Interviewer: The target is a cytidine deaminase from the Terrabacteria group: MSGHLDEALIAVAQRAREHAYAPYSGYAVGAAVRTRSGRVFTGCNVENASYGATVCAERVALWKAVSEGERDFEAIAVVTLNGGSPCGPCRQVMAEFAPDMRVIIADVHGNARVTTVRELLPDRFKPEDVMGEEM

The starting binder is a nanobody: EVQLVESGGGVVQPGGSLRLSCAASGSISNIYILLWYRQAAGIERELIATITSRGTASYVDSVKGRFTISRDNSENTMYLQMNSLRAEDTGLYYCAAQKDDYTGGEMYWGQGTLVTVSS

Co-folded model of the target and the binder:
């Protein structure tokens, strides 16, 4: 295995952040996911007046990739003003597809830290918990 | 549709240098990500370097410090400068492009150029 290719993924996520629709929180988030095939998909948060309808950047990026047939993910970069961690629902969505994916958490000032989905959500709600015992 | 053509491969001694070129049939200024892959005999093709439309480059550890990816938008060409070459760098080198992430994020591939590092 080799290095991490993180710098370009962070840069792409930061550019995606510029398109955020966040009038209610003012907290713009950009995300970029790289598949094992090398494809990159981006997202930004899209808020809604009905807060439950808000979609985070990570979910936009992952759902775009899934809707294009990708199921195998290597890394996701998430860029915010202050380097905040992904929210709970985003951790759950990441864990559905890629529990061992690298998660690069970066701020707009060039600081970054790396973790994994498994570390962010160590006792996750799993497909087996709803599909039955032979899952 | 983007057509990509690699050149610059050849035989080189260990410690030597080569510069690979990847010429595109159209403008590369709007291409989302340009990439170099390599494939040694009997193993899967490996992504080794990327460069974004804004010029941010990234590398895998095995080539970092030895290889430099660059782009010349005026010539619609991407380059891979390979220094301090080693036997394990031998393989078929492909350039690739992901034009955007809207219409399926389709990858376009060159034909590959062979690099052989041997005495």
């Amino acid at each position: 295995m080799s290095g991490h290719l993180d710098e370009a993924l962070i840069a792409v996520a930061q550019r995606a952040r510029e398109h955020a629709y966040a009038p209610y929180s003012g907290y713009a988030v950009g995300a970029a996911v790289r598949t094992r095939s090398g494809r990159v998909f981006t997202g930004c948060n899209v808020e809604n007046a009905s807060y439950g309808a808000t979609v985070c950047a990570e979910r936009v990026a992952l759902w775009k990739a899934v809707s294009e047939g990708e199921r195998d993910f290597e890394a996701i970069a998430v860029v915010t003003l202050n380097g905040g961690s992904p929210c709970g629902p985003c951790r759950q969505v990441m864990a559905e597809f890629a529990p061992d994916m690298r998660v690069i958490i970066a701020d707009v000032h060039g600081n970054a830290r790396v973790t994994t989905v498994r570390e962010l959500l160590p006792d996750r709600f799993k497909p087996e918990d709803v599909m039955g015992e032979e899952m | 549709e983007v057509q990509l053509v690699e050149s610059g491969g050849g035989v080189v001694q260990p410690g030597g240098s080569l510069r690979l070129s990847c010429a595109a049939s159209g403008s590369i200024s709007n291409i989302y990500i340009l990439l170099w892959y390599r494939q040694a005999a009997g193993i899967e093709r490996e992504l080794i370097a990327t460069i974004t439309s804004r010029g941010t480059a990234s590398y895998v550890d095995s080539v970092k410090g030895r290889f430099t990816i660059s782009r010349d938008n005026s010539e619609n060409t991407m380059y891979l400068q390979m220094n301090s070459l080693r036997a394990e760098d031998t393989g078929l080198y492909y350039c690739a492009a992901q034009k955007d992430d809207y219409t399926g994020g389709e990858m376009y591939w060159g034909q590959g150029t062979l690099v052989t590092v041997s005495s």

Where do they meet?

Designer: The site includes a target helix carrying E7, A8, A11, V12 and R15, the loop residue L5 before it, a strand running through R39, V40, F41 and T42, and nearby K64. The nanobody uses all three CDR loops and some framework. Numbering is sequential along each chain, not an antibody scheme. All structures and binding effects here are computed and would need experimental confirmation.

Interviewer: Taking the starting design as the baseline, should I expect D101->V to leave binding intact or change it?

Designer: Change it, for the worse, by prediction. In CDR3, D101 rests against target F41, hydrogen-bonds to the backbone and side chain of target T42, and forms a salt bridge with target K64. The variant has no reliable modelled placement, but valine's side chain could supply none of those polar bonds.

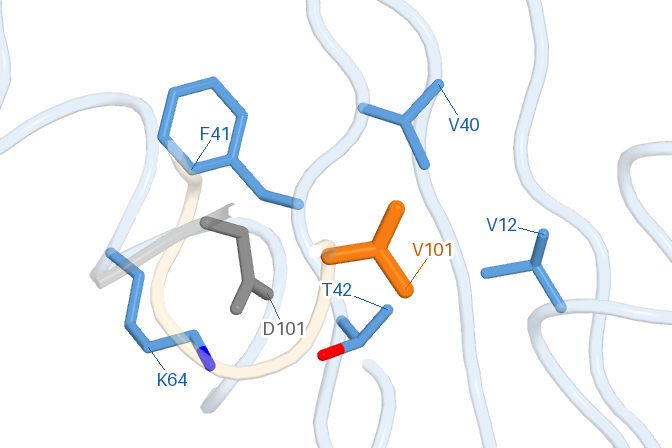
Binder D101->V, with the old side chain gray, the new one orange, and target residues including F41, T42 and K64 blue. Here and below, any dashes link polar atoms that lie close in one sampled model; the text counts only contacts that most of the models share.

Interviewer: Is the T56->I variant a stronger or weaker binder than the baseline?

Designer: Weaker, in the prediction. T56 in CDR2 lies against target E7 and A11. Isoleucine is larger and lacks the hydroxyl, which may suit the neighbouring glutamate less well, though its contacts are uncertain.

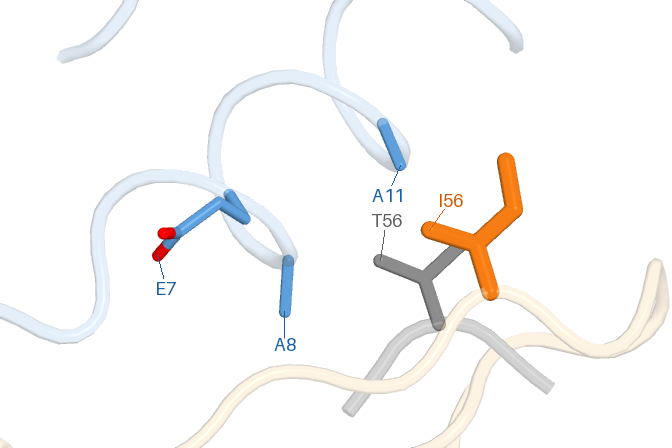
Binder T56->I beside target E7, A8 and A11.

Interviewer: Is the interaction likely to be reinforced by S58->Y?

Designer: No, it is predicted to be undermined. The small S58 of CDR2 sits against target L5 and A8. An aromatic ring may not fit there, although no dependable structure of the variant shows this.

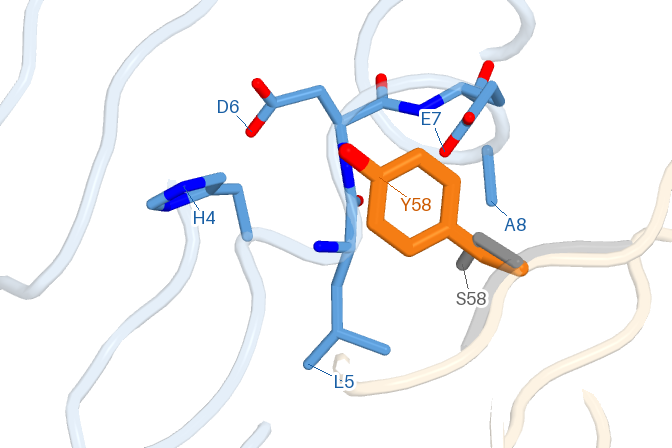
Binder S58->Y, overlaid on the baseline pose, near target L5, E7 and A8.

Interviewer: What does G104->R do to complex formation?

Designer: Complex formation is predicted to be disfavoured. The backbone of G104 in CDR3 hydrogen-bonds to target R39. The new arrangement is unclear, but arginine would bring a like charge toward R39 and restrict a flexible backbone.

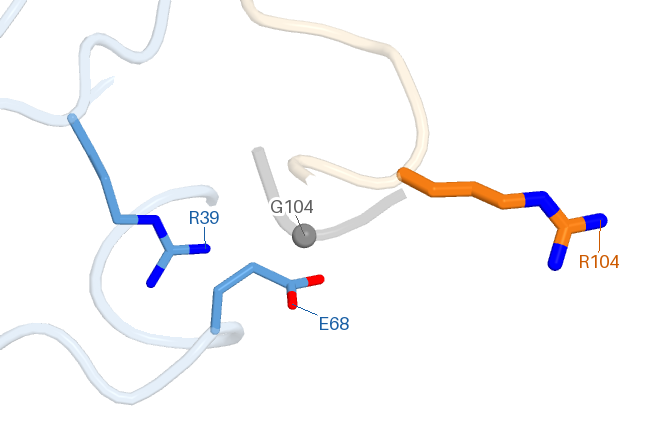
Binder G104->R, overlaid on the baseline pose, near target R39 and E68.

Interviewer: Does the G105->D variant bind more tightly or more loosely?

Designer: More loosely, as modelled. G105 also bonds to target R39 through its backbone. Aspartate might seem a natural partner for arginine, but this part of CDR3 may have little room for a side chain. That is an inference, since the variant cannot be placed with confidence.

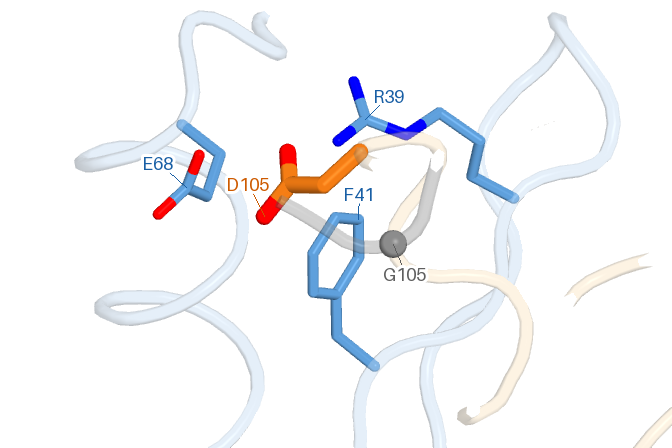
Binder G105->D, overlaid on the baseline pose, near target R39, F41 and E68.

Interviewer: Could I33->L boost affinity?

Designer: Yes, predicted binding improves, and L33 joins the baseline. This CDR1 position touches target V40 both before and after, so the contacts do not explain the gain. Leucine keeps the hydrophobic character while branching farther from the backbone, perhaps fitting more comfortably.

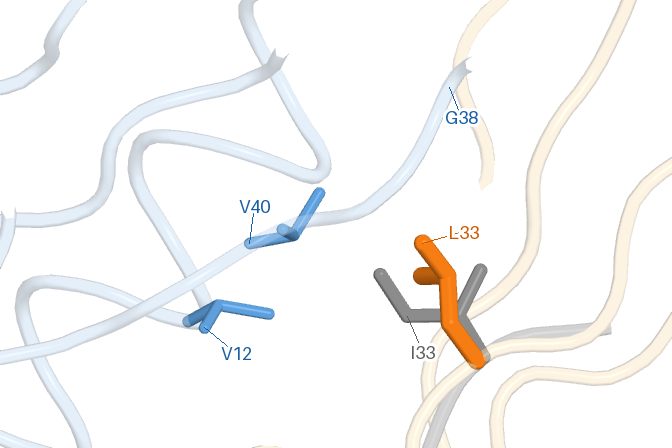
Binder I33->L beside target V12, G38 and V40.

Interviewer: Should I expect S58->V to preserve binding or alter it?

Designer: Alter it, with a large predicted loss. In the current baseline, S58 hydrogen-bonds to the backbone of target L5 and nestles against L5, E7 and A8. Valine's placement is unresolved, but it adds bulk and cannot make that bond. Together with the tyrosine result, this suggests a place for a small polar residue.

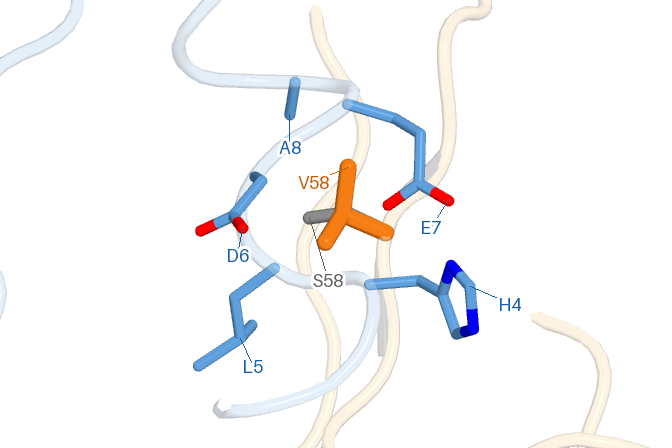
Binder S58->V, overlaid on the baseline pose, near target L5, E7 and A8.

Interviewer: Is the T52->Q variant stronger or weaker than the baseline?

Designer: Far weaker, by prediction. T52 in CDR2 meets A8 and V12 on the target helix. Glutamine's longer, polar side chain is probably awkward against that close nonpolar surface, though the variant yields no trustworthy pose.

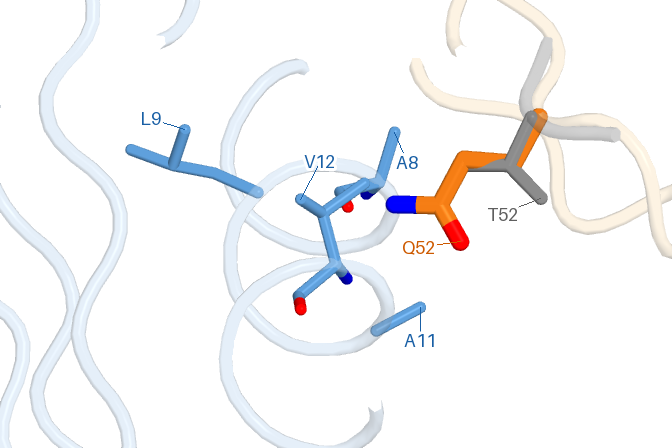
Binder T52->Q, overlaid on the baseline pose, near target A8, A11 and V12.

Interviewer: Is Y32->L likely to reinforce the interaction?

Designer: Yes, the computed gain is large, and L32 is carried forward with L33. In the baseline, Y32 of CDR1 leans on target V40 alone, whereas leucine engages both V12 and V40. A compact aliphatic side chain seems to suit this patch between helix and strand. Tyrosine also reaches both valines in the starting design, so the quality of the fit may matter more than the added contact.

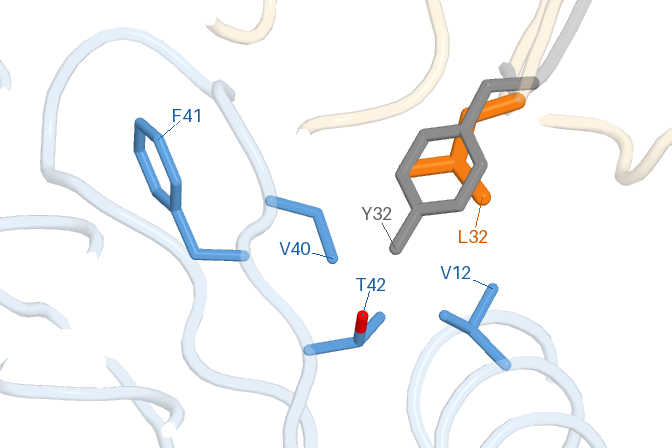
Binder Y32->L beside target V12, V40, F41 and T42.

Interviewer: What is the prediction for complex formation with D101->K?

Designer: It is expected to be strongly disfavoured. Baseline D101 still bonds to target T42 and pairs with target K64. The variant's geometry is uncertain, but reversing the charge would plausibly turn attraction to K64 into repulsion.

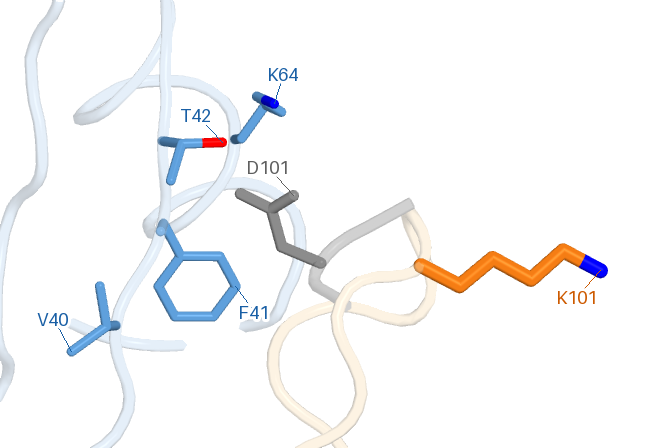
Binder D101->K, overlaid on the baseline pose, near target F41, T42 and K64.

Interviewer: Does the T56->R variant hold the target more tightly or more loosely?

Designer: Much more loosely, as modelled. Arginine lies against target E7 and A11 just as threonine does, and no salt bridge with E7 appears. The contacts leave the loss unexplained, though this and the isoleucine result suggest that extra size is unwelcome.

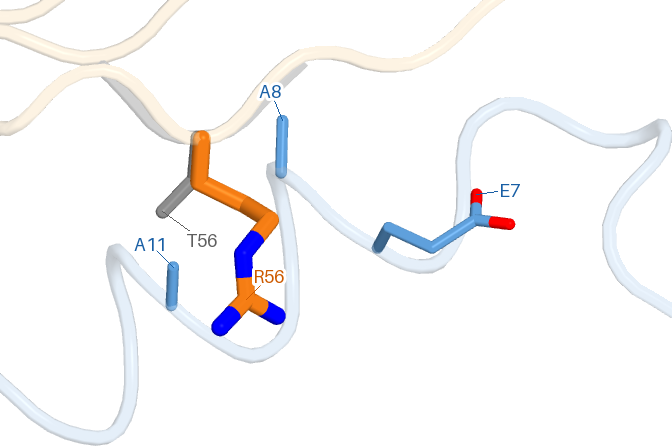
Binder T56->R beside target E7, A8 and A11.

Interviewer: Could Y59->H boost binding?

Designer: No, predicted binding stays about level, so the baseline keeps Y59. This CDR2 tyrosine only grazes target H4 and L5, and histidine only grazes L5, so neither ring seems to contribute much. Elsewhere, a salt bridge appears between binder framework residue E44 and target R36, without an evident net benefit.

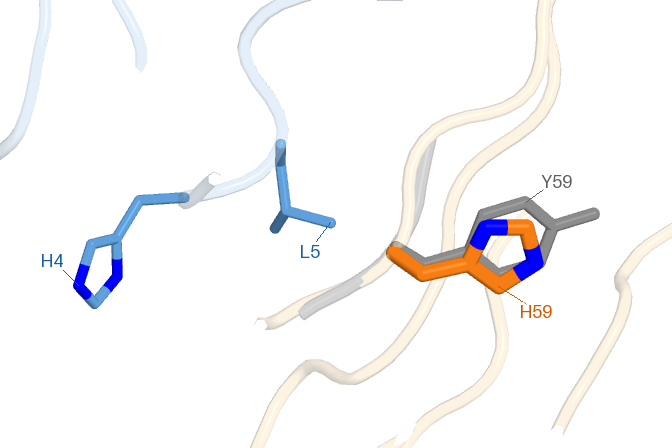
Binder Y59->H beside target H4 and L5.

Interviewer: Would T52->V leave binding intact or change it?

Designer: Change it, for the worse, in the prediction. T52 now touches only target A8, while the similarly shaped valine also reaches V12, and the salt bridge from binder E44 to target R36 appears. However, binder S58 loses contact with target A8, and binder R54 leaves target R15, giving up both packing and a like-charge encounter. Exchanging the hydroxyl for a methyl may shift how CDR2 sits.

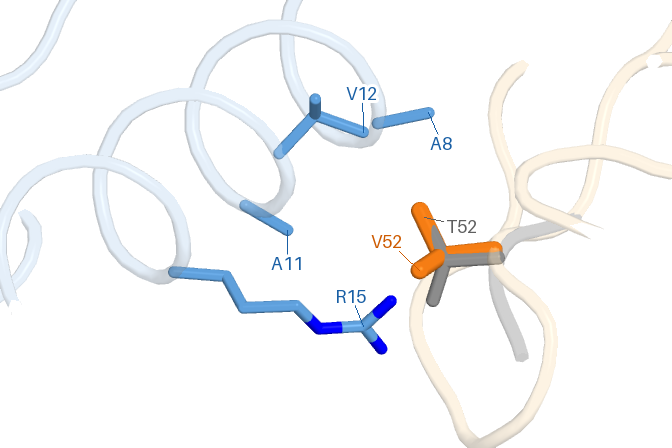
Binder T52->V beside target A8, A11, V12 and R15.

Interviewer: Is the R54->N variant a stronger or weaker binder?

Designer: Neither, it is predicted to be about on par, and R54 stays. This CDR2 arginine lies against target R15, putting two positive charges close together. Asparagine makes no lasting contact, so relieved repulsion and lost packing may cancel. Binder E44 again pairs with target R36.

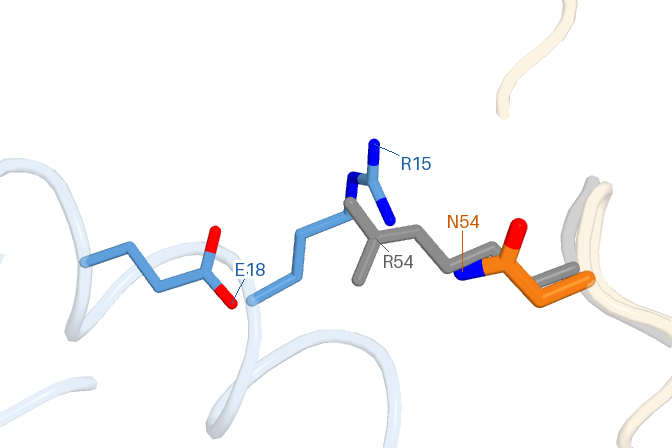
Binder R54->N beside target R15 and E18.

Interviewer: Is the interaction likely to be reinforced by Y102->R?

Designer: Yes, it is predicted to strengthen, and R102 enters the baseline. Both residues at this CDR3 position merely brush target H19 and K64. The gains lie elsewhere: binder D101 adds packing against target T42, and binder E44 pairs with target R36. That salt bridge also occurs in variants that do not improve, so better seating of D101 is a more plausible reason, though unproven.

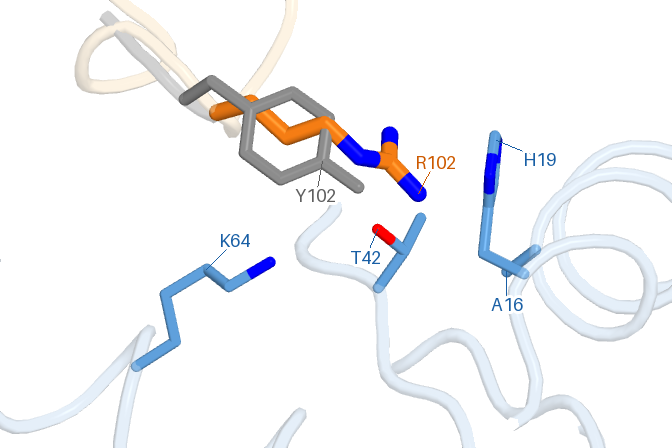
Binder Y102->R beside target H19, T42 and K64.

Interviewer: How does G105->A affect complex formation?

Designer: It is predicted to be heavily disfavoured. Alanine keeps the backbone bond to target R39 and adds contact with target F41. Meanwhile, binder D101 loses its own contact with F41 and both hydrogen bonds to target T42. One methyl group apparently unsettles interactions worth more than the one it adds.

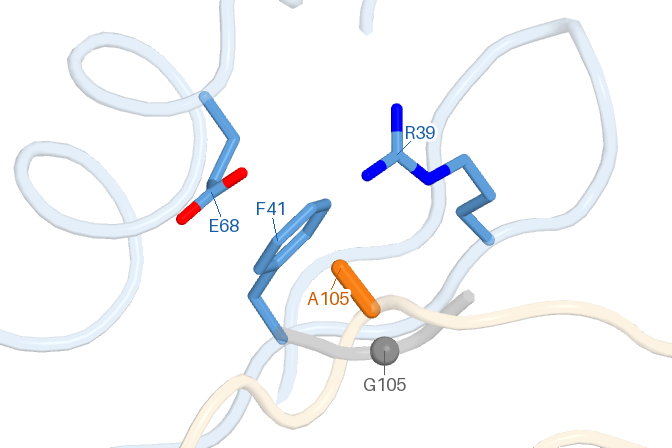
Binder G105->A beside target R39, F41 and E68.

Interviewer: Is binding tighter or looser with D101->I?

Designer: Far looser, by prediction. Baseline D101 sits against target F41 and T42, with hydrogen bonds to T42 and the salt bridge to target K64. Isoleucine gives no reliable pose. Like valine and lysine, it lacks the carboxylate that this site appears to need.

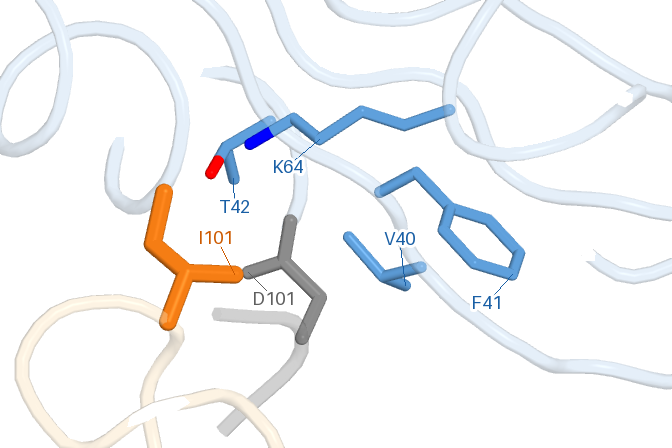
Binder D101->I beside target F41, T42 and K64.

Interviewer: Which variant ranks best overall?

Designer: The one combining Y32->L, I33->L and Y102->R. It is predicted to bind far better than the start, and its interface is modelled with confidence.

Its sequence is: EVQLVESGGGVVQPGGSLRLSCAASGSISNILLLLWYRQAAGIERELIATITSRGTASYVDSVKGRFTISRDNSENTMYLQMNSLRAEDTGLYYCAAQKDDRTGGEMYWGQGTLVTVSS

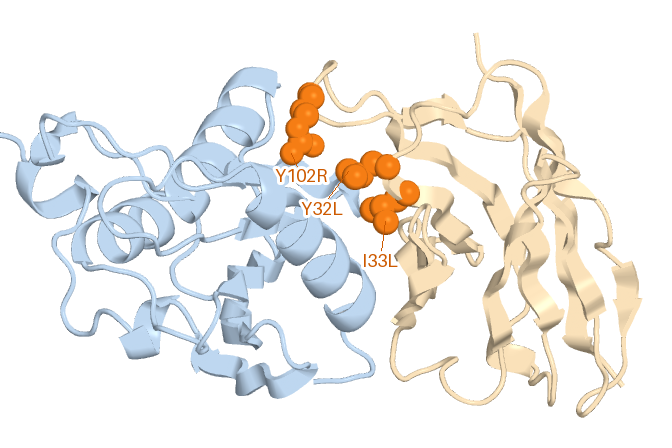
The whole final complex, with the target pale blue, the binder pale orange, and the changed side chains L32, L33 and R102 as orange spheres.

Interviewer: What does this target want from a binder?

Designer: Along the target strand, the predictions favour aspartate at binder position 101, bonded to target T42 and K64, and glycines at 104 and 105, whose backbones meet target R39. Arginine is preferred to tyrosine at 102, perhaps indirectly. Leucines at binder positions 32 and 33 suit the hydrophobic patch of target V12 and V40.

Against the target helix and the loop before it, they favour small hydroxyl-bearing residues: binder T52, T56 and S58. Binder Q98 and M107 also contact the strand, and framework L47 and V60 cover target L5, but no variant tests these. Binder positions 54 and 59 each tolerate the one replacement examined.

The predictions argue against hydrophobic or positive residues at 101, side chains at 104 or 105, and larger or less polar residues at 52, 56 and 58. They also favour checking what any added contact costs the neighbouring residues.